Nanobody variants against ribosomal protein eL31

Target, large ribosomal subunit protein eL31 from the TACK group: MQTEKVAFTLERDYVITLRKAYWLGRSKRAKRAINIIKKFVERHLKTQDIVLDSKVNEFVWARSIEKPPRRIKIHVGLTKEKKAYVYLSQDTR

Starting nanobody (VHH): QVQLQESGGGLVQAGGSLRLSCTTSGFISDYQVFSWFRQAPGEEREFVGAIDLSDGSTDYADSVKGRFTISRDNAKNTFYLQMNSLKTEDTAVYYCARLFKNGGTYVLSVWGQGTQVTVSS

This is the structural model for those sequences.
């Protein structure tokens, strides 16, 4: 098994409200929701180097309908190089 | 902080079997991989095997294929390493590790504290 040469030095769990994305026209709501997530992580982890796992985007963009989820649960890992990896931590049974 | 706790190590005679357990306090999701590594005295830590939580697939180092099996208990956040047909060369401290997938590679999240396995002849 090939592993990347970096490791997480810090991991956090967050629940982020996405209600403010509803204040835009429907074509912009998913983009606003993604920006809310990115800004939250930037503020809390003091980094602009953010990688969203594909399932985070899929969760937010699953709305071919106009209503993104009201909240998202994420797990974030930060490397020594200050790169933040963001994963979906919702229970999706 | 996520913690991994190994248990089940001990002394066993060559040819015997032993099952190690790794229990996690953290959440479980499809983008995680749980791995076993081992380290003999004076050696580098080496890969033993892994289970990918997205599809349950397993992978093993050539030195243990056919003798070791990784499994999980979904209800208990526990991962097992079943070690059969043990050899003296299997003597090592065994570590559980949690990794996160990142494209085609993996990022280490946390190591466990290790459990000693000693195989006597």
């Amino acid at each position: 098994m090939q592993t990347e040469k970096v490791a997480f030095t810090l991991e956090r769990d967050y629940v982020i409200t996405l209600r403010k994305a509803y204040w835009l026209g429907r074509s912009k709501r998913a983009k606003r929701a993604i920006n809310i997530i990115k800004k939250f992580v930037e503020r809390h982890l003091k980094t602009q180097d953010i990688v969203l796992d594909s399932k985070v985007n899929e969760f937010v963009w699953a709305r071919s309908i106009e209503k993104p989820p009201r909240r998202i649960k994420i797990h974030v890992g930060l490397t020594k190089e200050k790169k933040a990896y963001v994963y979906l931590s919702q229970d999706t049974r | 902080q996520v913690q991994l706790q190994e248990s089940g190590g001990g002394l066993v005679q060559a040819g015997g079997s032993l099952r190690l357990s790794c229990t996690t306090s953290g959440f479980i999701s499809d983008y995680q991989v749980f791995s076993w590594f081992r380290q003999a005295p004076g050696e580098e830590r080496e890969f033993v095997g892994a289970i990918d939580l997205s599809d349950g697939s397993t992978d093993y180092a050539d030195s243990v294929k056919g003798r070791f099996t990784i499994s999980r208990d979904n209800a208990k956040n526990t991962f097992y390493l079943q070690m059969n047909s043990l050899k003296t060369e299997d003597t090592a401290v065994y570590y559980c590790a949690r990794l996160f997938k990142n494209g085609g590679t993996y990022v280490l999240s946390v190591w466990g504290q290790g459990t000693q396995v000693t195989v006597s002849s």

The site covers the target's N-terminal segment from M1 to F8, a strand surface that includes E11, V51, H75, Y85 and Y87, and the nearby helix residue K55. The nanobody meets it mainly through CDR1 and CDR3. Numbering is sequential along each chain and follows no antibody scheme. Every statement about binding here is inferred from predicted structures, and nothing is measured. Each design is compared with the parent sequence, meaning the best one up to that point.

The first design carries L99F in CDR3, where the leucine only grazes target M1 and T3. It ranks better than the start and becomes the parent sequence. F99 rests against target M1, so the larger ring probably closes a gap next to the hydrophobic methionine.

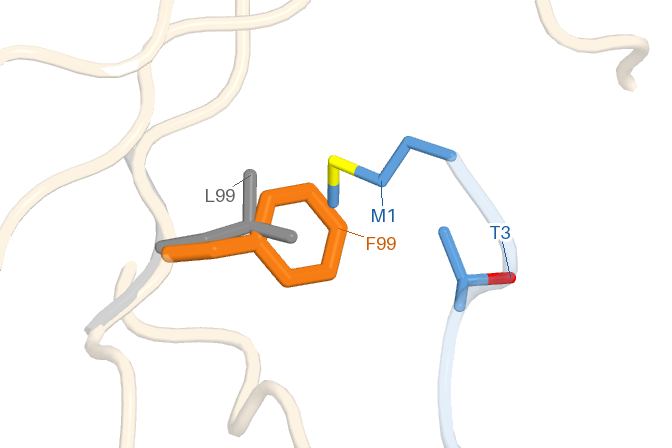
L99F beside target M1 and T3, with the old side chain in gray, the new one in orange and target residues in blue. Dashes in these pictures mark polar contacts in a single prediction; the text counts only contacts that most of the models share.

Y106W enlarges a CDR3 tyrosine that lies against target M1. The mutation is predicted to be neutral and is not kept. W106 just brushes target V6, and binder V33 and F99 lose their packing with target M1 while binder F37 takes it up. These changes may offset each other.

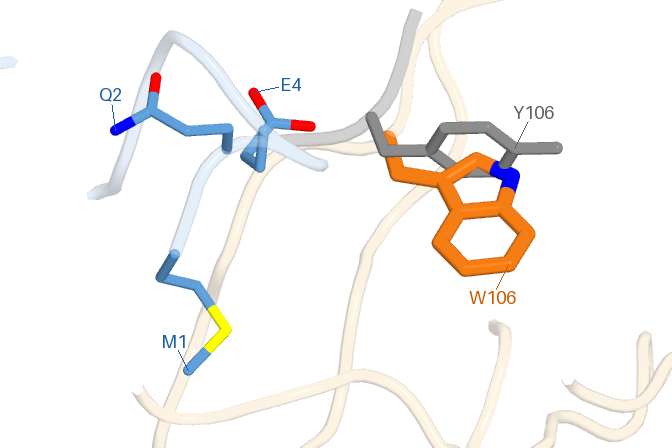
Y106W with target M1, Q2 and E4.

K101R changes a CDR3 residue whose backbone hydrogen bonds to target Y87. This design ranks level with the parent sequence, which stays. R101 makes the same bond, as expected for a main-chain interaction. A new backbone hydrogen bond between binder Y106 and target E4 brings no evident advantage.

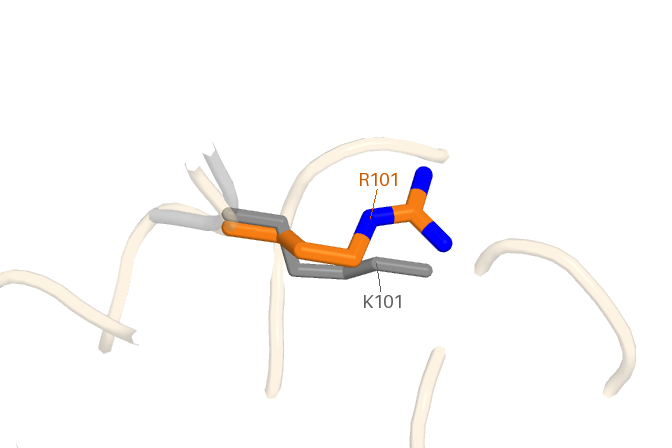
K101R, with no target residue near enough to be drawn.

F99Y adds a hydroxyl to the ring that contacts target M1. The two versions perform alike in silico, and F99 is retained. Y99 meets the same methionine, suggesting that the aromatic ring is the useful feature.

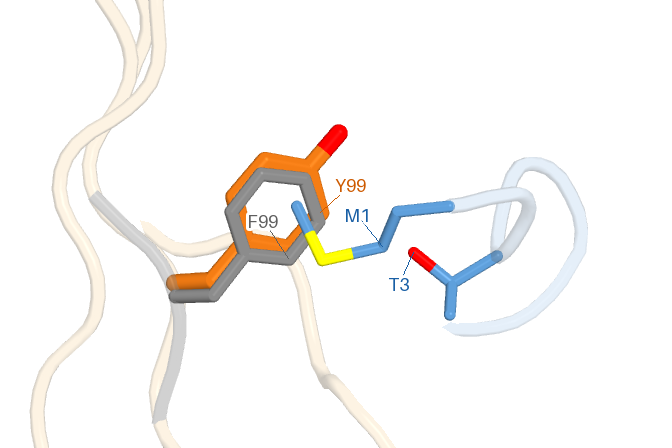
F99Y next to target M1 and T3.

S109P replaces a CDR3 serine that hydrogen bonds to target E11. It ranks far worse and is dropped. The complex cannot be modelled reliably, so there are no new contacts to read. Proline lacks the serine hydroxyl and constrains the backbone, and either could contribute.

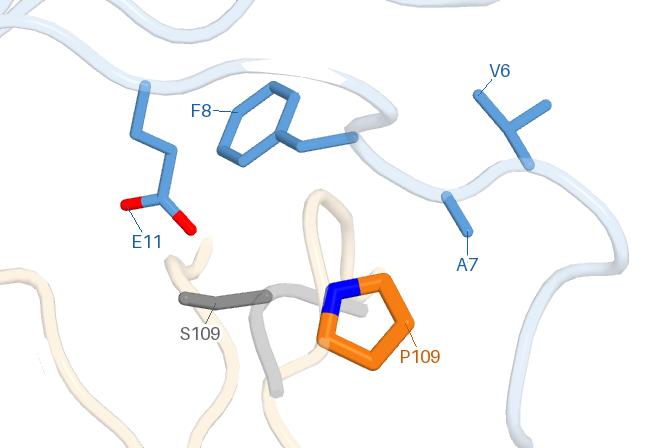
S109P laid onto the pose of the parent sequence, with target V6, A7, F8 and E11.

In CDR3, N102 sits against target Y85, and the next design mutates it with N102F. This outperforms the parent sequence in silico and replaces it. F102 spreads across target V51, L52, D53, Y85 and Y87, and binder V107 now reaches target Y85 too. A broad nonpolar ring seems to cover this patch of valine and tyrosines better than a small amide does.

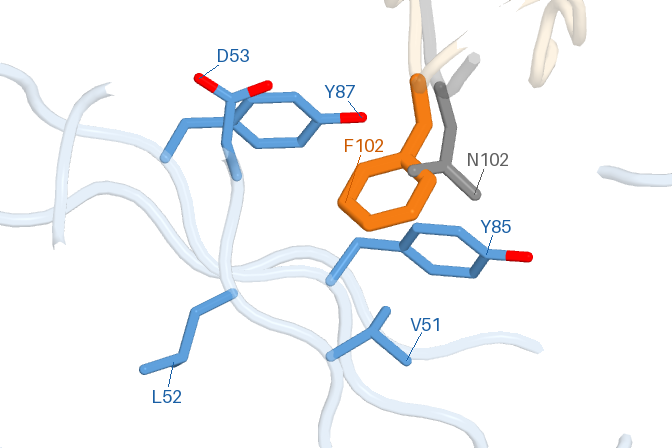
N102F among target V51, L52, D53, Y85 and Y87.

F100L alters the CDR3 ring that nestles against target F8, H75 and Y87. The design is expected to be a much weaker binder and is set aside. It has no dependable predicted binding mode. Leucine is still hydrophobic, but probably cannot match the flat face that phenylalanine offers to these target rings.

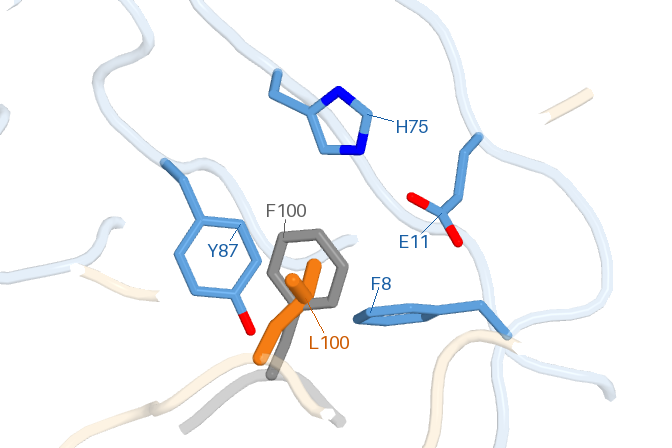
F100L with target F8, E11, H75 and Y87.

S109K puts a positive charge in place of the serine that bonds to target E11. The mutation is predicted to be strongly deleterious, so S109 stays. The nanobody's placement becomes uncertain, even though lysine could in principle pair with glutamate. Taken with the proline result, this suggests that the position needs a small hydrogen bond donor.

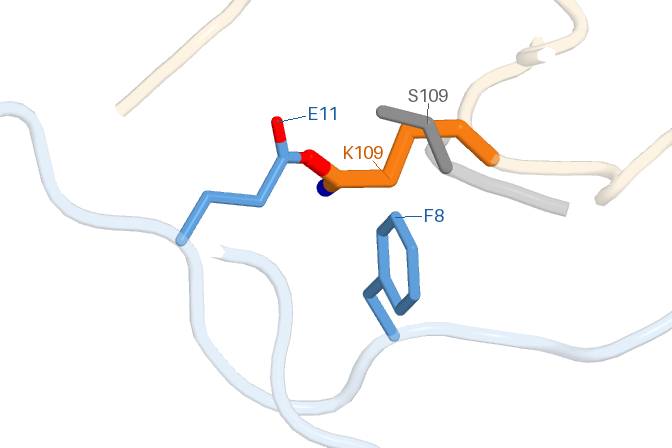
S109K near target F8 and E11.

S35Y enlarges a CDR1 serine that makes only marginal contact with target M1. It underperforms in silico and is not carried forward. Y35 merely skims target M1 and Q2, while binder F99 and Y106 both lose their packing on the methionine. The added bulk may disturb the residues around the target's N-terminus.

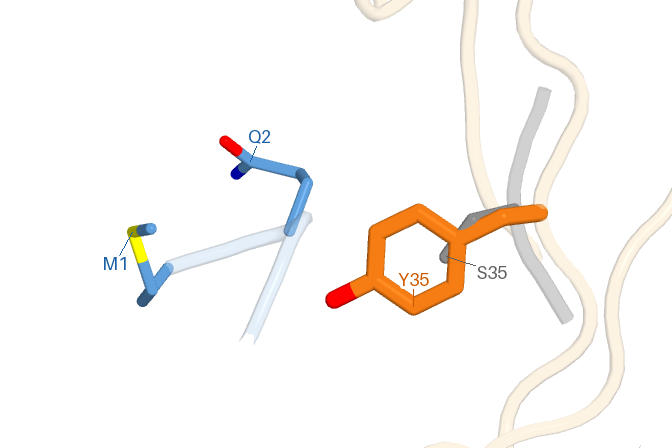
S35Y beside target M1 and Q2.

Y106K swaps the tyrosine lying on target M1 for a flexible, charged side chain. The ranking is essentially unchanged, and the parent sequence stands. K106 has only glancing contact with target V6, and binder Y31 stops packing against target L88. As with tryptophan, giving up the methionine contact at this position appears to cost little.

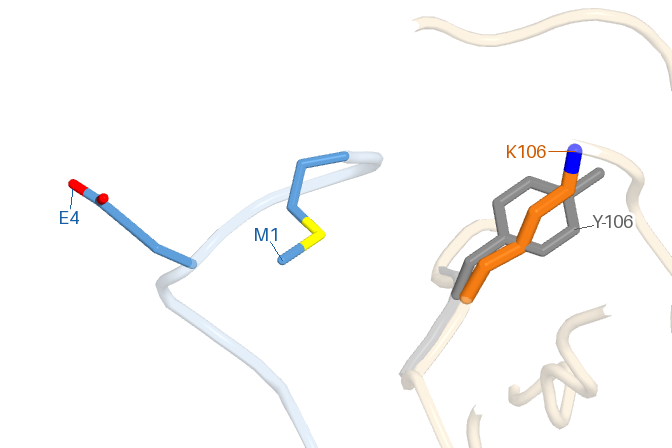
Y106K with target M1 and E4.

V107L lengthens a CDR3 side chain that touches target V6, A7, F8 and Y85. It is predicted to be beneficial and joins the parent sequence. L107 leaves target A7 but keeps the other partners, and binder D59 in CDR2 gains a hydrogen bond to the backbone of target M1. Leucine may fill this hydrophobic space better, though the benefit could also come from that new bond.

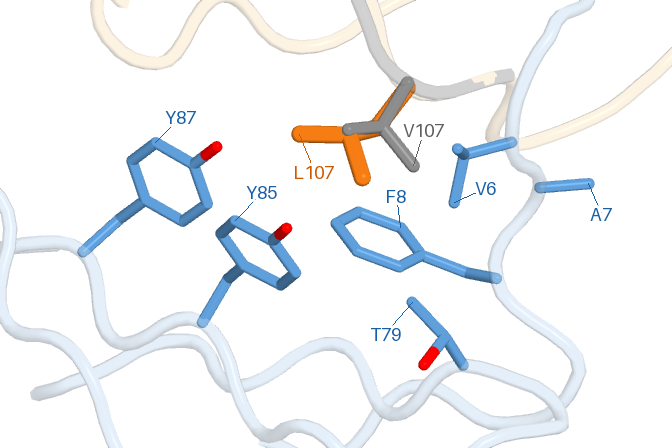
V107L among target V6, A7, F8, T79, Y85 and Y87.

F100I places a beta-branched side chain where phenylalanine meets target F8, H75 and Y87. This design underperforms by a wide margin in silico and is discarded. No reliable complex emerges. The result echoes leucine and again points to a need for the ring's size and shape.

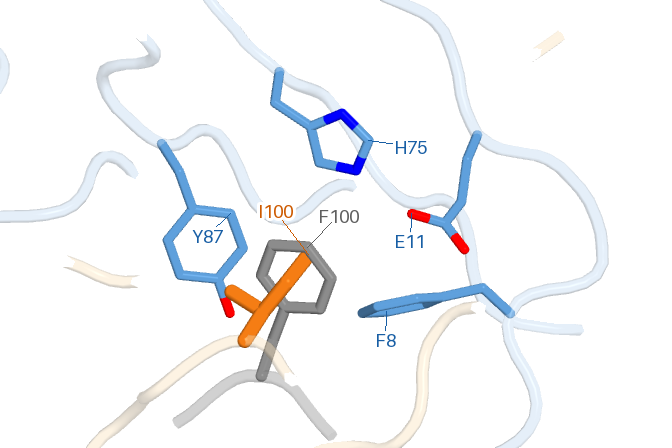
F100I with target F8, E11, H75 and Y87.

D30E adds a methylene to the CDR1 aspartate that forms a salt bridge with target K55. It ranks far worse, and D30 remains. The salt bridge survives, but binder F27 comes off target H75, binder D59 loses its bond to target M1, and binder L107 and L108 rearrange along target V6 and A7. Accommodating the longer acid may displace the rest of the interface, so conserving the charge is not enough.

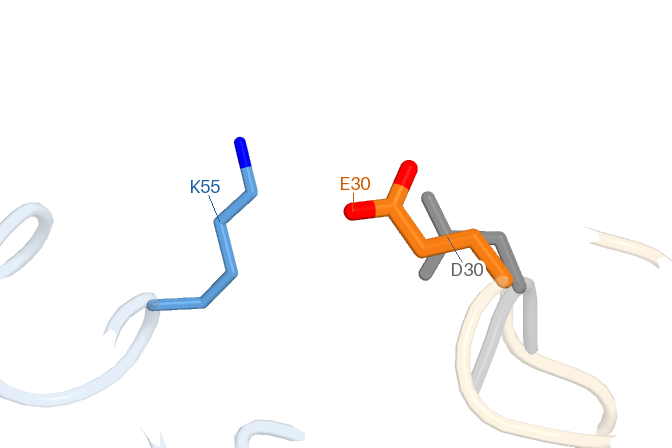
D30E opposite target K55.

F102I replaces the ring that covers target V51, L52, D53 and Y85 in the current parent sequence. The result is expected to be a far weaker binder and is not kept. I102 reaches only target V51 and Y85. Like the original asparagine, it is probably too short to span the patch.

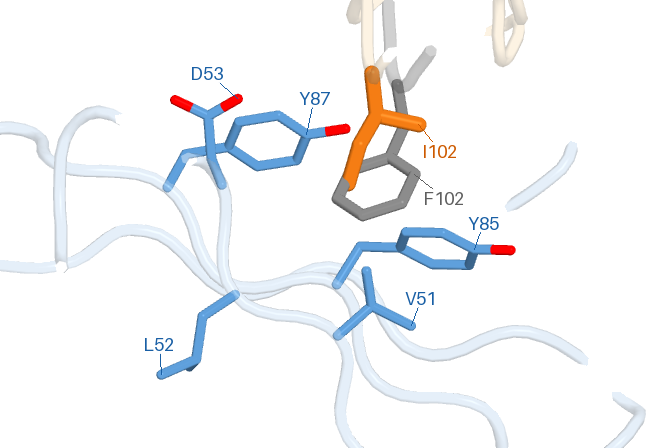
F102I among target V51, L52, D53, Y85 and Y87.

S35Y now enters the parent sequence that carries L107, where the serine still only grazes target M1. The mutation is again predicted to be deleterious and is left out. Y35 finds no consistent partner on the target, and the nanobody shifts. Binder F27 loses target H75 and binder Y31 loses target L88, while binder L107 and L108 add contacts around target V6 and A7. In both backgrounds, tyrosine here seems to disrupt more than it contributes.

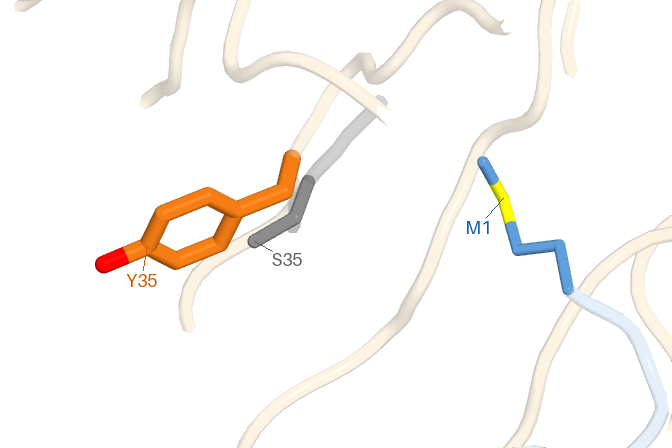
S35Y near target M1.

Y31V shrinks a CDR1 tyrosine that lies against target Y87 and L88 and hydrogen bonds to the backbone of the latter. The design ranks better and becomes the parent sequence. V31 keeps only the contact with target Y87 and nothing new appears, so the contacts do not explain the gain.

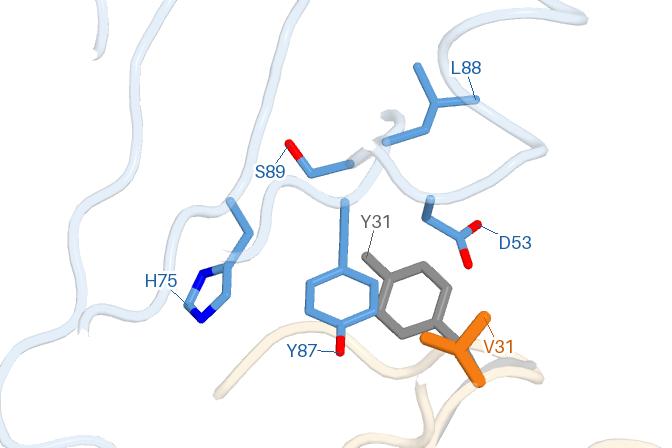
Y31V with target D53, H75, Y87, L88 and S89.

F100V substitutes a short, branched side chain for the ring set against target F8, H75 and Y87. It is predicted to be strongly deleterious, and F100 is retained. The binding mode is once more unresolved. Leucine, isoleucine and valine all behave this way, which suggests that hydrophobicity alone does not satisfy this aromatic cluster.

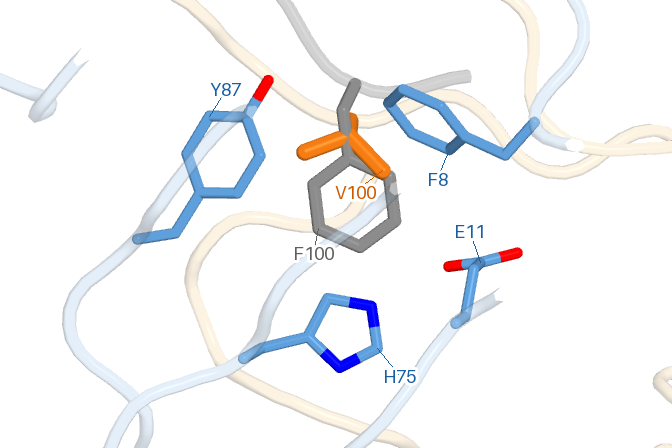
F100V with target F8, E11, H75 and Y87.

The best design overall combines Y31V, L99F, N102F and V107L. It ranks far better than the start, and its interface is predicted with confidence.

Its sequence: QVQLQESGGGLVQAGGSLRLSCTTSGFISDVQVFSWFRQAPGEEREFVGAIDLSDGSTDYADSVKGRFTISRDNAKNTFYLQMNSLKTEDTAVYYCARFFKFGGTYLLSVWGQGTQVTVSS

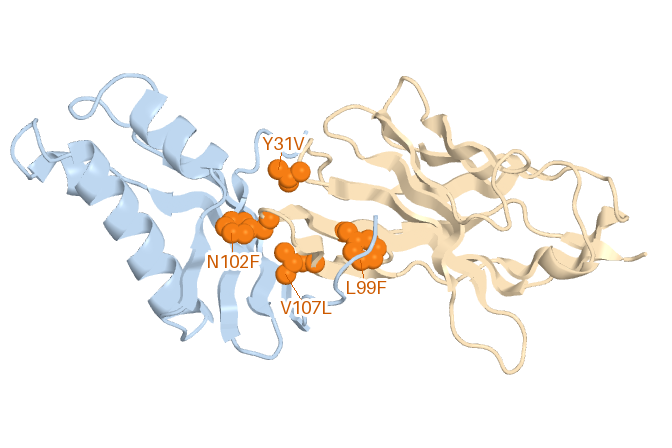
The whole final complex, with the target in pale blue, the nanobody in pale orange and the side chains that differ from the start as orange spheres.

The predictions favor a binder whose CDR3 covers the target's aromatic and nonpolar surface with large hydrophobic side chains. Phenylalanine is preferred at binder position 100, against target F8, H75 and Y87, and at 102, across target V51, L52, D53 and Y85. Leucine suits position 107 beside target V6, F8 and Y85, and either phenylalanine or tyrosine serves at 99, near the target's N-terminus. Binder positions 101 and 106 tolerate the mutations tried, and valine is favored over tyrosine at 31.

Around this core, the predictions favor short polar side chains: aspartate at binder position 30 for target K55, and serine at 109 for target E11, which also pairs with binder R98. Backbone hydrogen bonds from binder K101 to target Y87, and from binder L108 to target V6 and F8, further secure the modelled interface. The changes to avoid in the binder are aliphatic residues at 100, isoleucine at 102, glutamate at 30, proline or lysine at 109, and tyrosine at 35.